# Fitting a nanobody to a DUF3828 domain-containing protein

How does a binder cover greasy side chains without stranding the charges beside them? This site on a DUF3828 domain-containing protein from Enterobacteriaceae combines a helix bearing exposed isoleucines, a short strand, and loops rich in acidic residues. Burying hydrocarbon is favorable, but a polar group that loses its water needs another partner.

Target sequence: MKSNLILAILLLPTLASAAQKFPPEVSAALQFNKWYISQIIIGKEPLKNYEALRPYVTRETISKLKAMDKLDPDEYDVPDVDMFIKAQGYEDDWGIVSARALDYDAACMQVYISFGKKRDHTVIDCMVKEDGVWKVESVASMNISDNLMME

Starting nanobody (VHH): EVQLVESGGGVVQPGGSLRLSCAASGFTISDHLMYWYRQAAGIERELIAAIFIDGSPSYVDSVKGRFTISRDNSENTMYLQMNSLRAEDTGLYYCARQTGYQRVYKPDLGDLSWGQGTLVTVSS

Predicted structure:
Amino acid sequence: MKSNLILAILLLPTLASAAQKFPPEVSAALQFNKWYISQIIIGKEPLKNYEALRPYVTRETISKLKAMDKLDPDEYDVPDVDMFIKAQGYEDDWGIVSARALDYDAACMQVYISFGKKRDHTVIDCMVKEDGVWKVESVASMNISDNLMME
Amino acid sequence: EVQLVESGGGVVQPGGSLRLSCAASGFTISDHLMYWYRQAAGIERELIAAIFIDGSPSYVDSVKGRFTISRDNSENTMYLQMNSLRAEDTGLYYCARQTGYQRVYKPDLGDLSWGQGTLVTVSS
């Protein structure tokens, strides 16, 4: 059985005979984000389904999510921004998920994931290996707004 | 101008099958996130299935493996094939269109466009 035909849609204009595969860390980030947004769209709350997150998200990050949930009721009020998609809501085409770029630093492989046909909403998944499996350690937003100067 | 018309509801015995249709007009169905919801008596409408713009489906656990959502873009119509029907599947079935932004975890059903519903009765 040959490797799965995970086709790279990384702009293949002229090489008609070549099929591209995503690197494993990119495939893992794509699989997670497609699964995650699909759960939100059908009304599930995947952020708090720690067993369902385990295949995709590191144990350390899941532990931190659990800790943040304990702080939430009265003093730690950030109720509507989802940590993994970095948004309070979603557009109707956000089930279309694409990988845009891959970068590196000493901490992780950084996979740039966009939601929607226009790719107007992008997050950066910090991917690390845990027990041989690429998983999400952290997520940053590319959509920067001034929030250190807020009233 | 935007219309969604459900059909195919009826009375069926437990274990039976029905196929629901949602004919769309005033928009192109494949450009939008589309849903099937159902409403049993005394209960709020519940989401049961979605078909994404890319054509991929998603289901809630109670119908997964029994129901299949699909669409025919040339007929501008969405379908719900319901197999192995149970008494608990009885209710009014609606198709709905998401019209853009929806809040995470607390959807506002008023931000959807709805059909009139089609009644499914699974007789016991």

All structures and binding outcomes here come from computation, and none has been measured. Residues are numbered sequentially along each chain, without an antibody numbering scheme. Each mutant is made from, and compared with, the parent sequence, meaning the best design so far.

## Q98Y/Y101F

Does Q98Y/Y101F, in CDR3, reduce affinity for the target? Yes, predicted affinity falls sharply. In the parent sequence, Q98 rests against target D92, while Y101 lies along target G89, Y90 and E91 and hydrogen-bonds to the G89 backbone. The mutant yields no reliable pose. Losing the hydroxyl at 101 or adding bulk at 98 could be responsible.

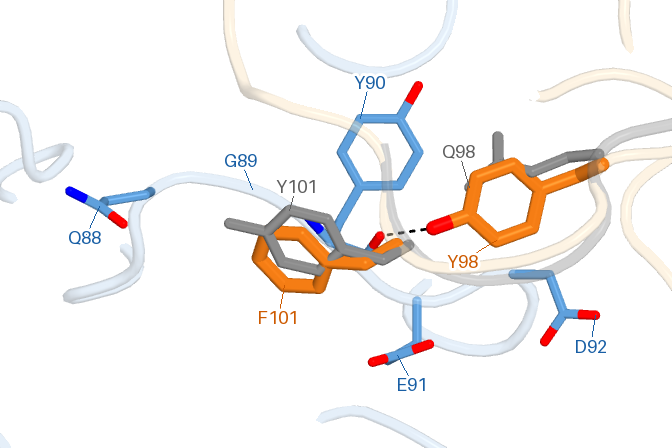
Q98Y/Y101F near target Q88 through D92, with old side chains in gray, new ones in orange and target residues in blue. Dashes in these pictures mark polar contacts in a single prediction; the text follows the consensus of the predictions, so the two can differ.

## S58A/V104L

After S58A/V104L, does the binder attach better than before? Yes, it is predicted to attach better, and both edits are carried forward. In CDR2, A58 touches target I42 as serine does. In CDR3, L104 keeps valine's contacts with target I40, Q88 and G89, including the backbone hydrogen bond to Q88, and also reaches D82, I85 and Y90. Fuller packing may explain the gain, although neither edit is tested alone.

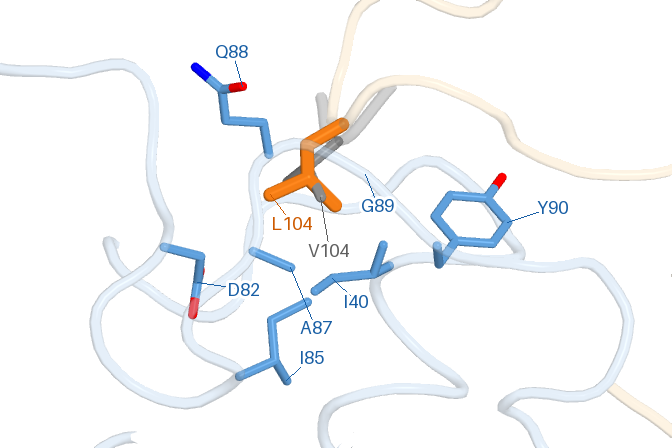
V104L among target I40, D82, I85, Q88, G89 and Y90.

## Y35W/F52W

Could Y35W/F52W weaken the interaction? Yes, it is expected to. In CDR1, Y35 only grazes target I41 and Y90, whereas W35 presses on I41. In CDR2, F52 lies against target S38 and I41, whereas W52 meets I37, I41 and G95 and hydrogen-bonds to S38. These contacts do not explain the loss, though the larger rings may be awkward to accommodate.

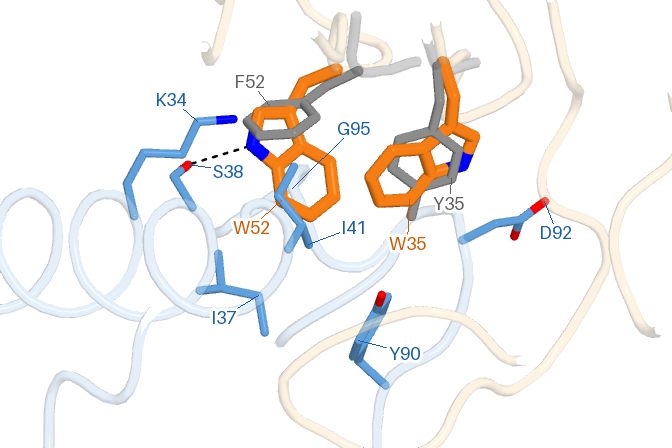
Y35W/F52W beside target I37, S38, I41, Y90 and G95.

## D31S/L33Y

Does the CDR1 mutant D31S/L33Y bind less well than the parent sequence? Yes, far less well in the prediction. Binder D31 has no lasting target contact, while L33 sits against target I41 and D92. No dependable pose emerges for the mutant. Crowding by tyrosine is plausible, but D31S may contribute.

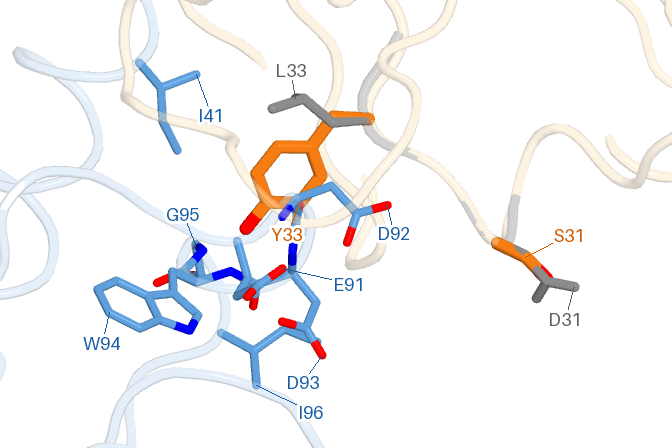
D31S/L33Y laid onto the parent sequence's pose, near target I41 and E91 through I96.

## I53L

Does I53L, in CDR2, reduce affinity? No, predicted affinity stays about level, and the parent sequence keeps I53. Both isomers lean on target D93 and I96, suggesting that this spot tolerates a shifted branch.

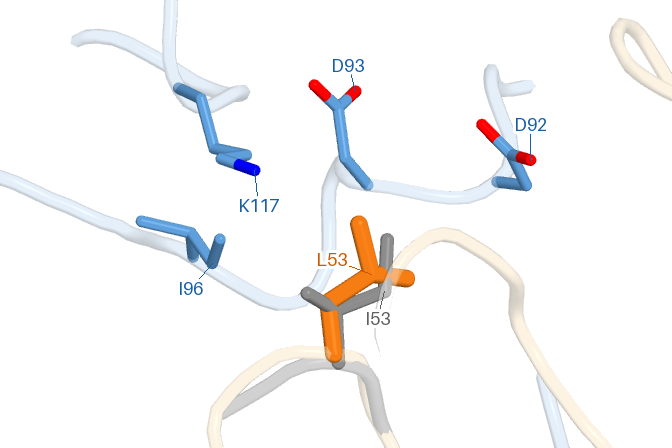
I53L beside target D92, D93, I96 and K117.

## D111L

Does the binder attach better after D111L, in CDR3? Yes, modelled attachment improves, and the edit joins the parent sequence. Neither residue makes a steady target contact, and binder L104 even loses touch with target I85 and Y90, so contacts do not explain the gain. Removing a negative charge might ease the approach to an acidic site, or the loop might settle differently.

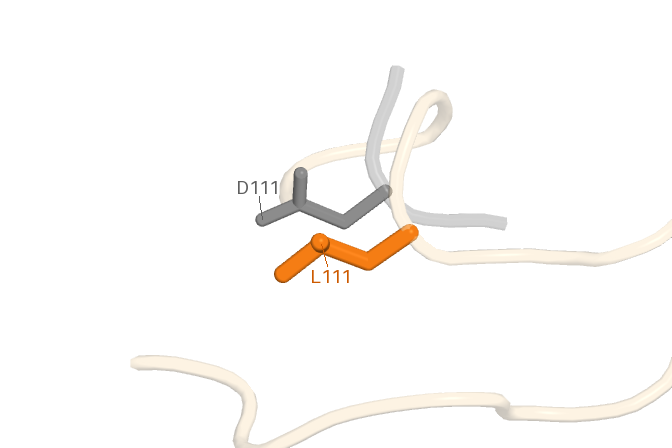
D111L, with no target residue close enough to draw.

## L104S

Could L104S weaken the interaction? Yes, the computed interaction is weaker. Leucine fits against target I40, D82, Q88 and G89. Serine gives up that packing, but keeps the backbone hydrogen bond to Q88 and adds another through its hydroxyl. Binder Y35 also gains a hydrogen bond to target Y90. Apparently these polar gains cannot replace buried hydrocarbon.

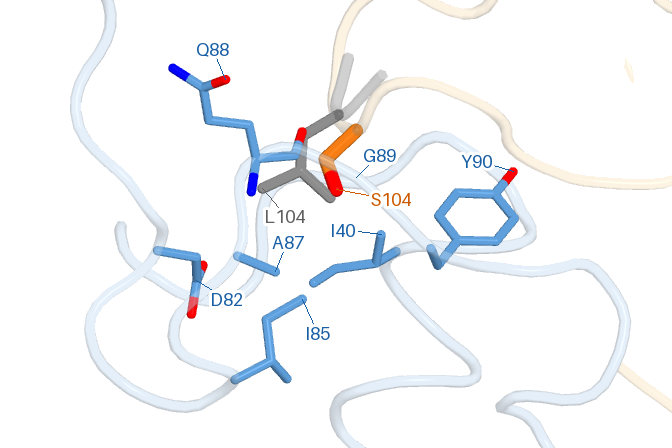
L104S among target I40, D82, Q88 and G89.

## L104F

Does the L104F mutant bind less well than the parent sequence? Yes, it is predicted to bind less well, so L104 stays. Phenylalanine retains leucine's contacts and extends to target I85 and Y90. Touching more residues need not mean fitting better, and a flat, rigid ring may suit this space less than a branched chain does.

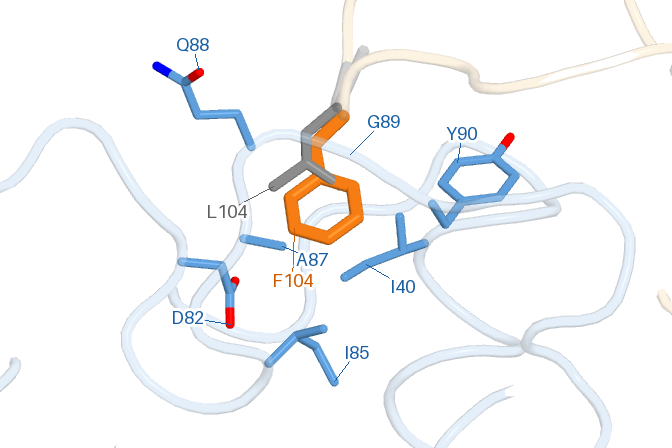
L104F among target I40, D82, I85, Q88, G89 and Y90.

## F52M

Does F52M reduce affinity? No, it greatly raises predicted affinity and is carried forward. Methionine keeps phenylalanine's contacts with S38 and I41 on the target helix and also reaches G95. Binder Y35 gains hydrogen bonds to target Y90 and the I41 backbone. A slim, flexible chain may let the surfaces settle together, which would also fit the loss in the mutant carrying the bulkier W52.

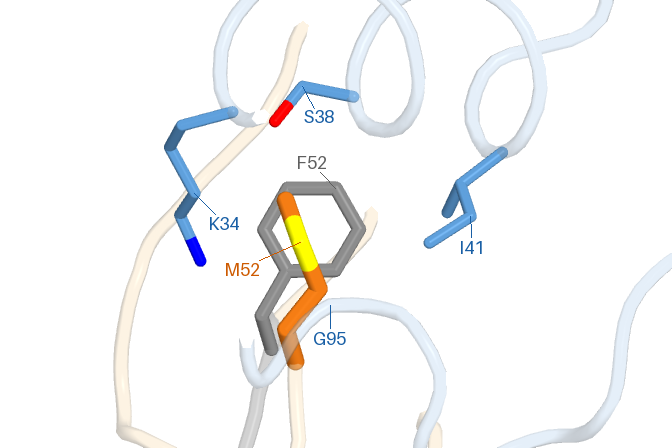
F52M beside target K34, S38, I41 and G95.

## D54F

With D54F in CDR2, does the binder attach better? No, it is expected to attach much less well. Aspartate forms a salt bridge with target K34, whereas phenylalanine rests on target I96. Binder S56 also loses its hydrogen bond to target K34, M52 its contact with G95, and G100 its backbone bond to D92. A new greasy contact seems poor compensation for those pairings.

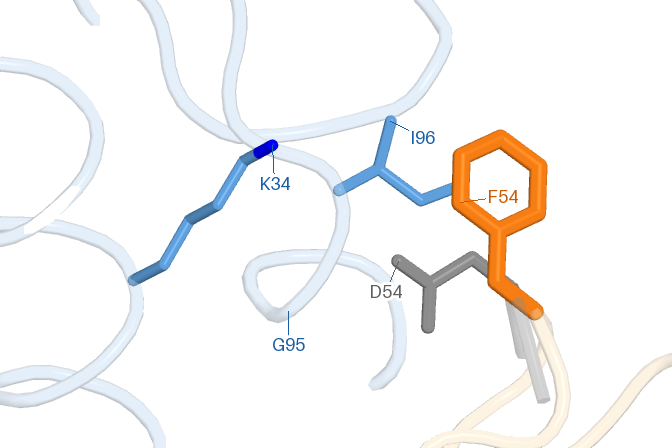
D54F near target K34, G95 and I96.

## L33V/S56F

Could L33V/S56F weaken the interaction? Yes, the prediction is much weaker binding. V33 keeps leucine's contact with target I41 but misses D92. In CDR2, F56 trades serine's hydrogen bond to target K34 for contact with S38. Binder Y35 loses its hydrogen bonds to the target, and M52 leaves target G95. Either edit could account for the drop.

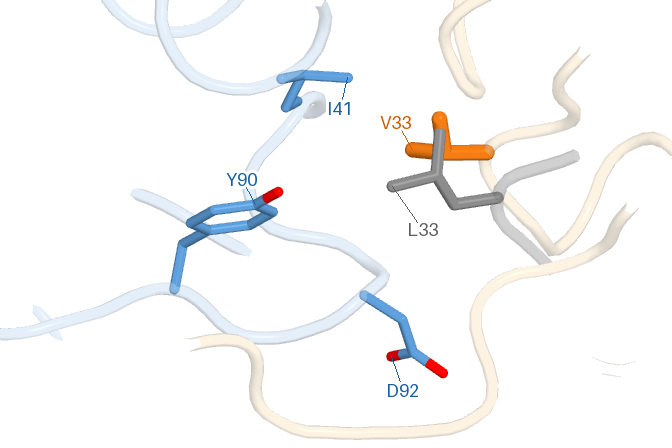
L33V beside target I41, Y90 and D92.

## L33H

Does the L33H mutant bind less well than the parent sequence? Yes, its modelled binding is far poorer. Histidine still meets target I41 but exchanges D92 for G95, hydrogen-bonding to that backbone. Meanwhile, binder Y35 loses its hydrogen bonds and M52 its contact with target G95. The polar ring seems to gain its bond at its neighbors' expense.

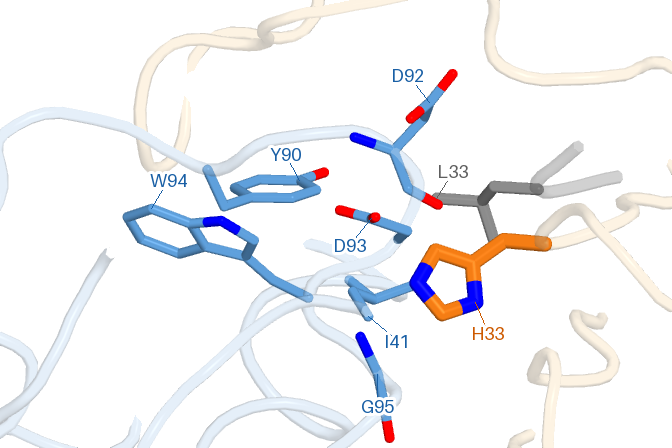
L33H near target I41, Y90, D92 and G95.

## L33I

Does L33I reduce affinity? Yes, computed affinity drops steeply. Isoleucine touches target I41 and D92 just as leucine does, so its own contacts offer no explanation. Elsewhere, binder Y35 and S56 lose their hydrogen bonds to target Y90 and K34, and M52 parts from G95. Branching nearer the backbone may shift how the binder sits.

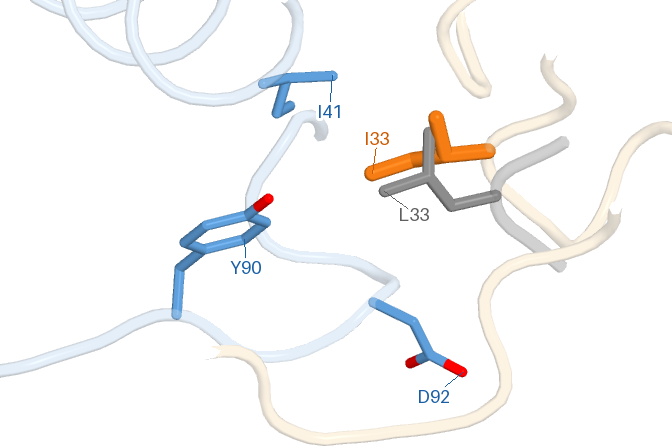
L33I beside target I41, Y90 and D92.

## Y59F

After Y59F, in CDR2, does the binder attach better? No, predicted attachment is about as before, and Y59 stays. Either ring only brushes target I42 and K44, so the hydroxyl probably contributes little.

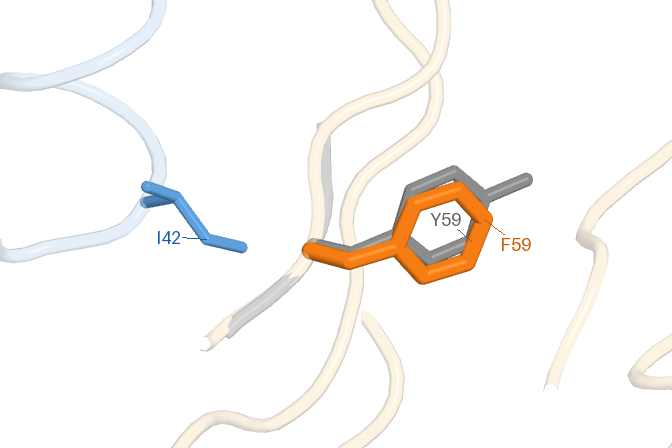
Y59F near target I42.

## L33E

Could L33E weaken the interaction? Yes, it is expected to weaken it severely. Where leucine sits firmly against target I41 and D92, glutamate only skims them and G95. Binder Y35 again loses its hydrogen bonds, M52 leaves target G95, and binder K64 comes close to the like-charged target K44. A carboxylate probably suits neither greasy I41 nor acidic D92.

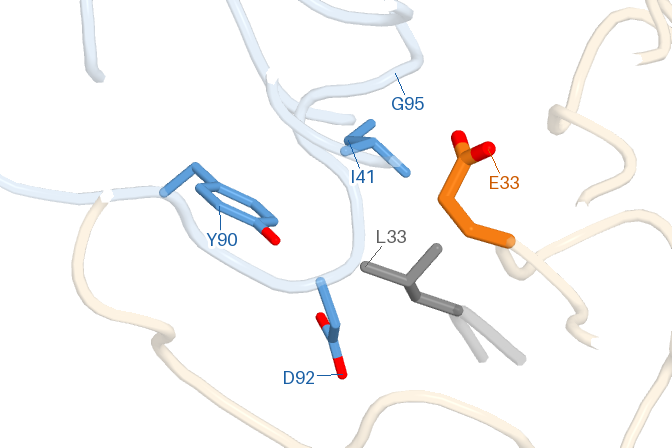
L33E near target I41, Y90, D92 and G95.

## The design with F52M/S58A/V104L/D111L

The best design of the series carries F52M/S58A/V104L/D111L. It is predicted to bind far better than the start, with a confidently modelled interface.

Final sequence: EVQLVESGGGVVQPGGSLRLSCAASGFTISDHLMYWYRQAAGIERELIAAIMIDGSPAYVDSVKGRFTISRDNSENTMYLQMNSLRAEDTGLYYCARQTGYQRLYKPDLGLLSWGQGTLVTVSS

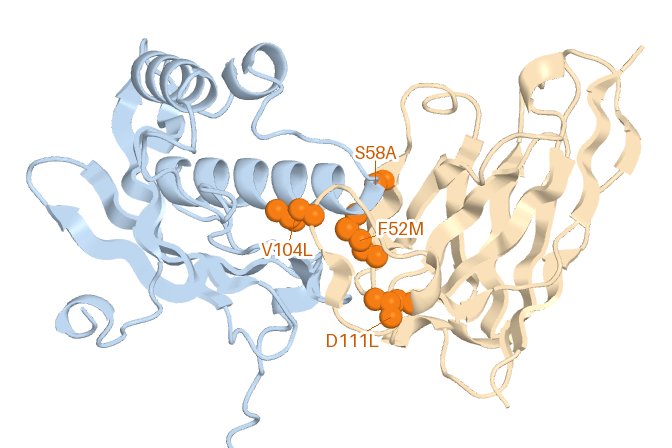
The whole final complex, with the target in pale blue, the binder in pale orange and the side chains that differ from the start as orange spheres.

What, then, does this target want? The predictions favor medium-sized, nonaromatic hydrophobic side chains at key spots along its helix: leucine at binder position 33 against target I41, methionine at 52 against S38 and I41, and leucine at 104 against I40. Position 33 looks especially strict, since even isoleucine fares much worse. Positions 53 and 59 tolerate conservative edits, and leucine is preferred to aspartate at 111, outside the contact surface.

Around that core, the favored design keeps its polar partners. Binder D54 and S56 engage target K34, D61 pairs with K44, and Y35 bonds to I41 and Y90. CDR3 forms backbone hydrogen bonds with target Q88, Y90 and D92, with Q98 and Y101 packed alongside. The predictions argue against replacing those two residues together, trading the K34 salt bridge for a greasy contact, placing a charge at 33, shrinking 104 to serine, or putting aromatic rings at 52 and 104.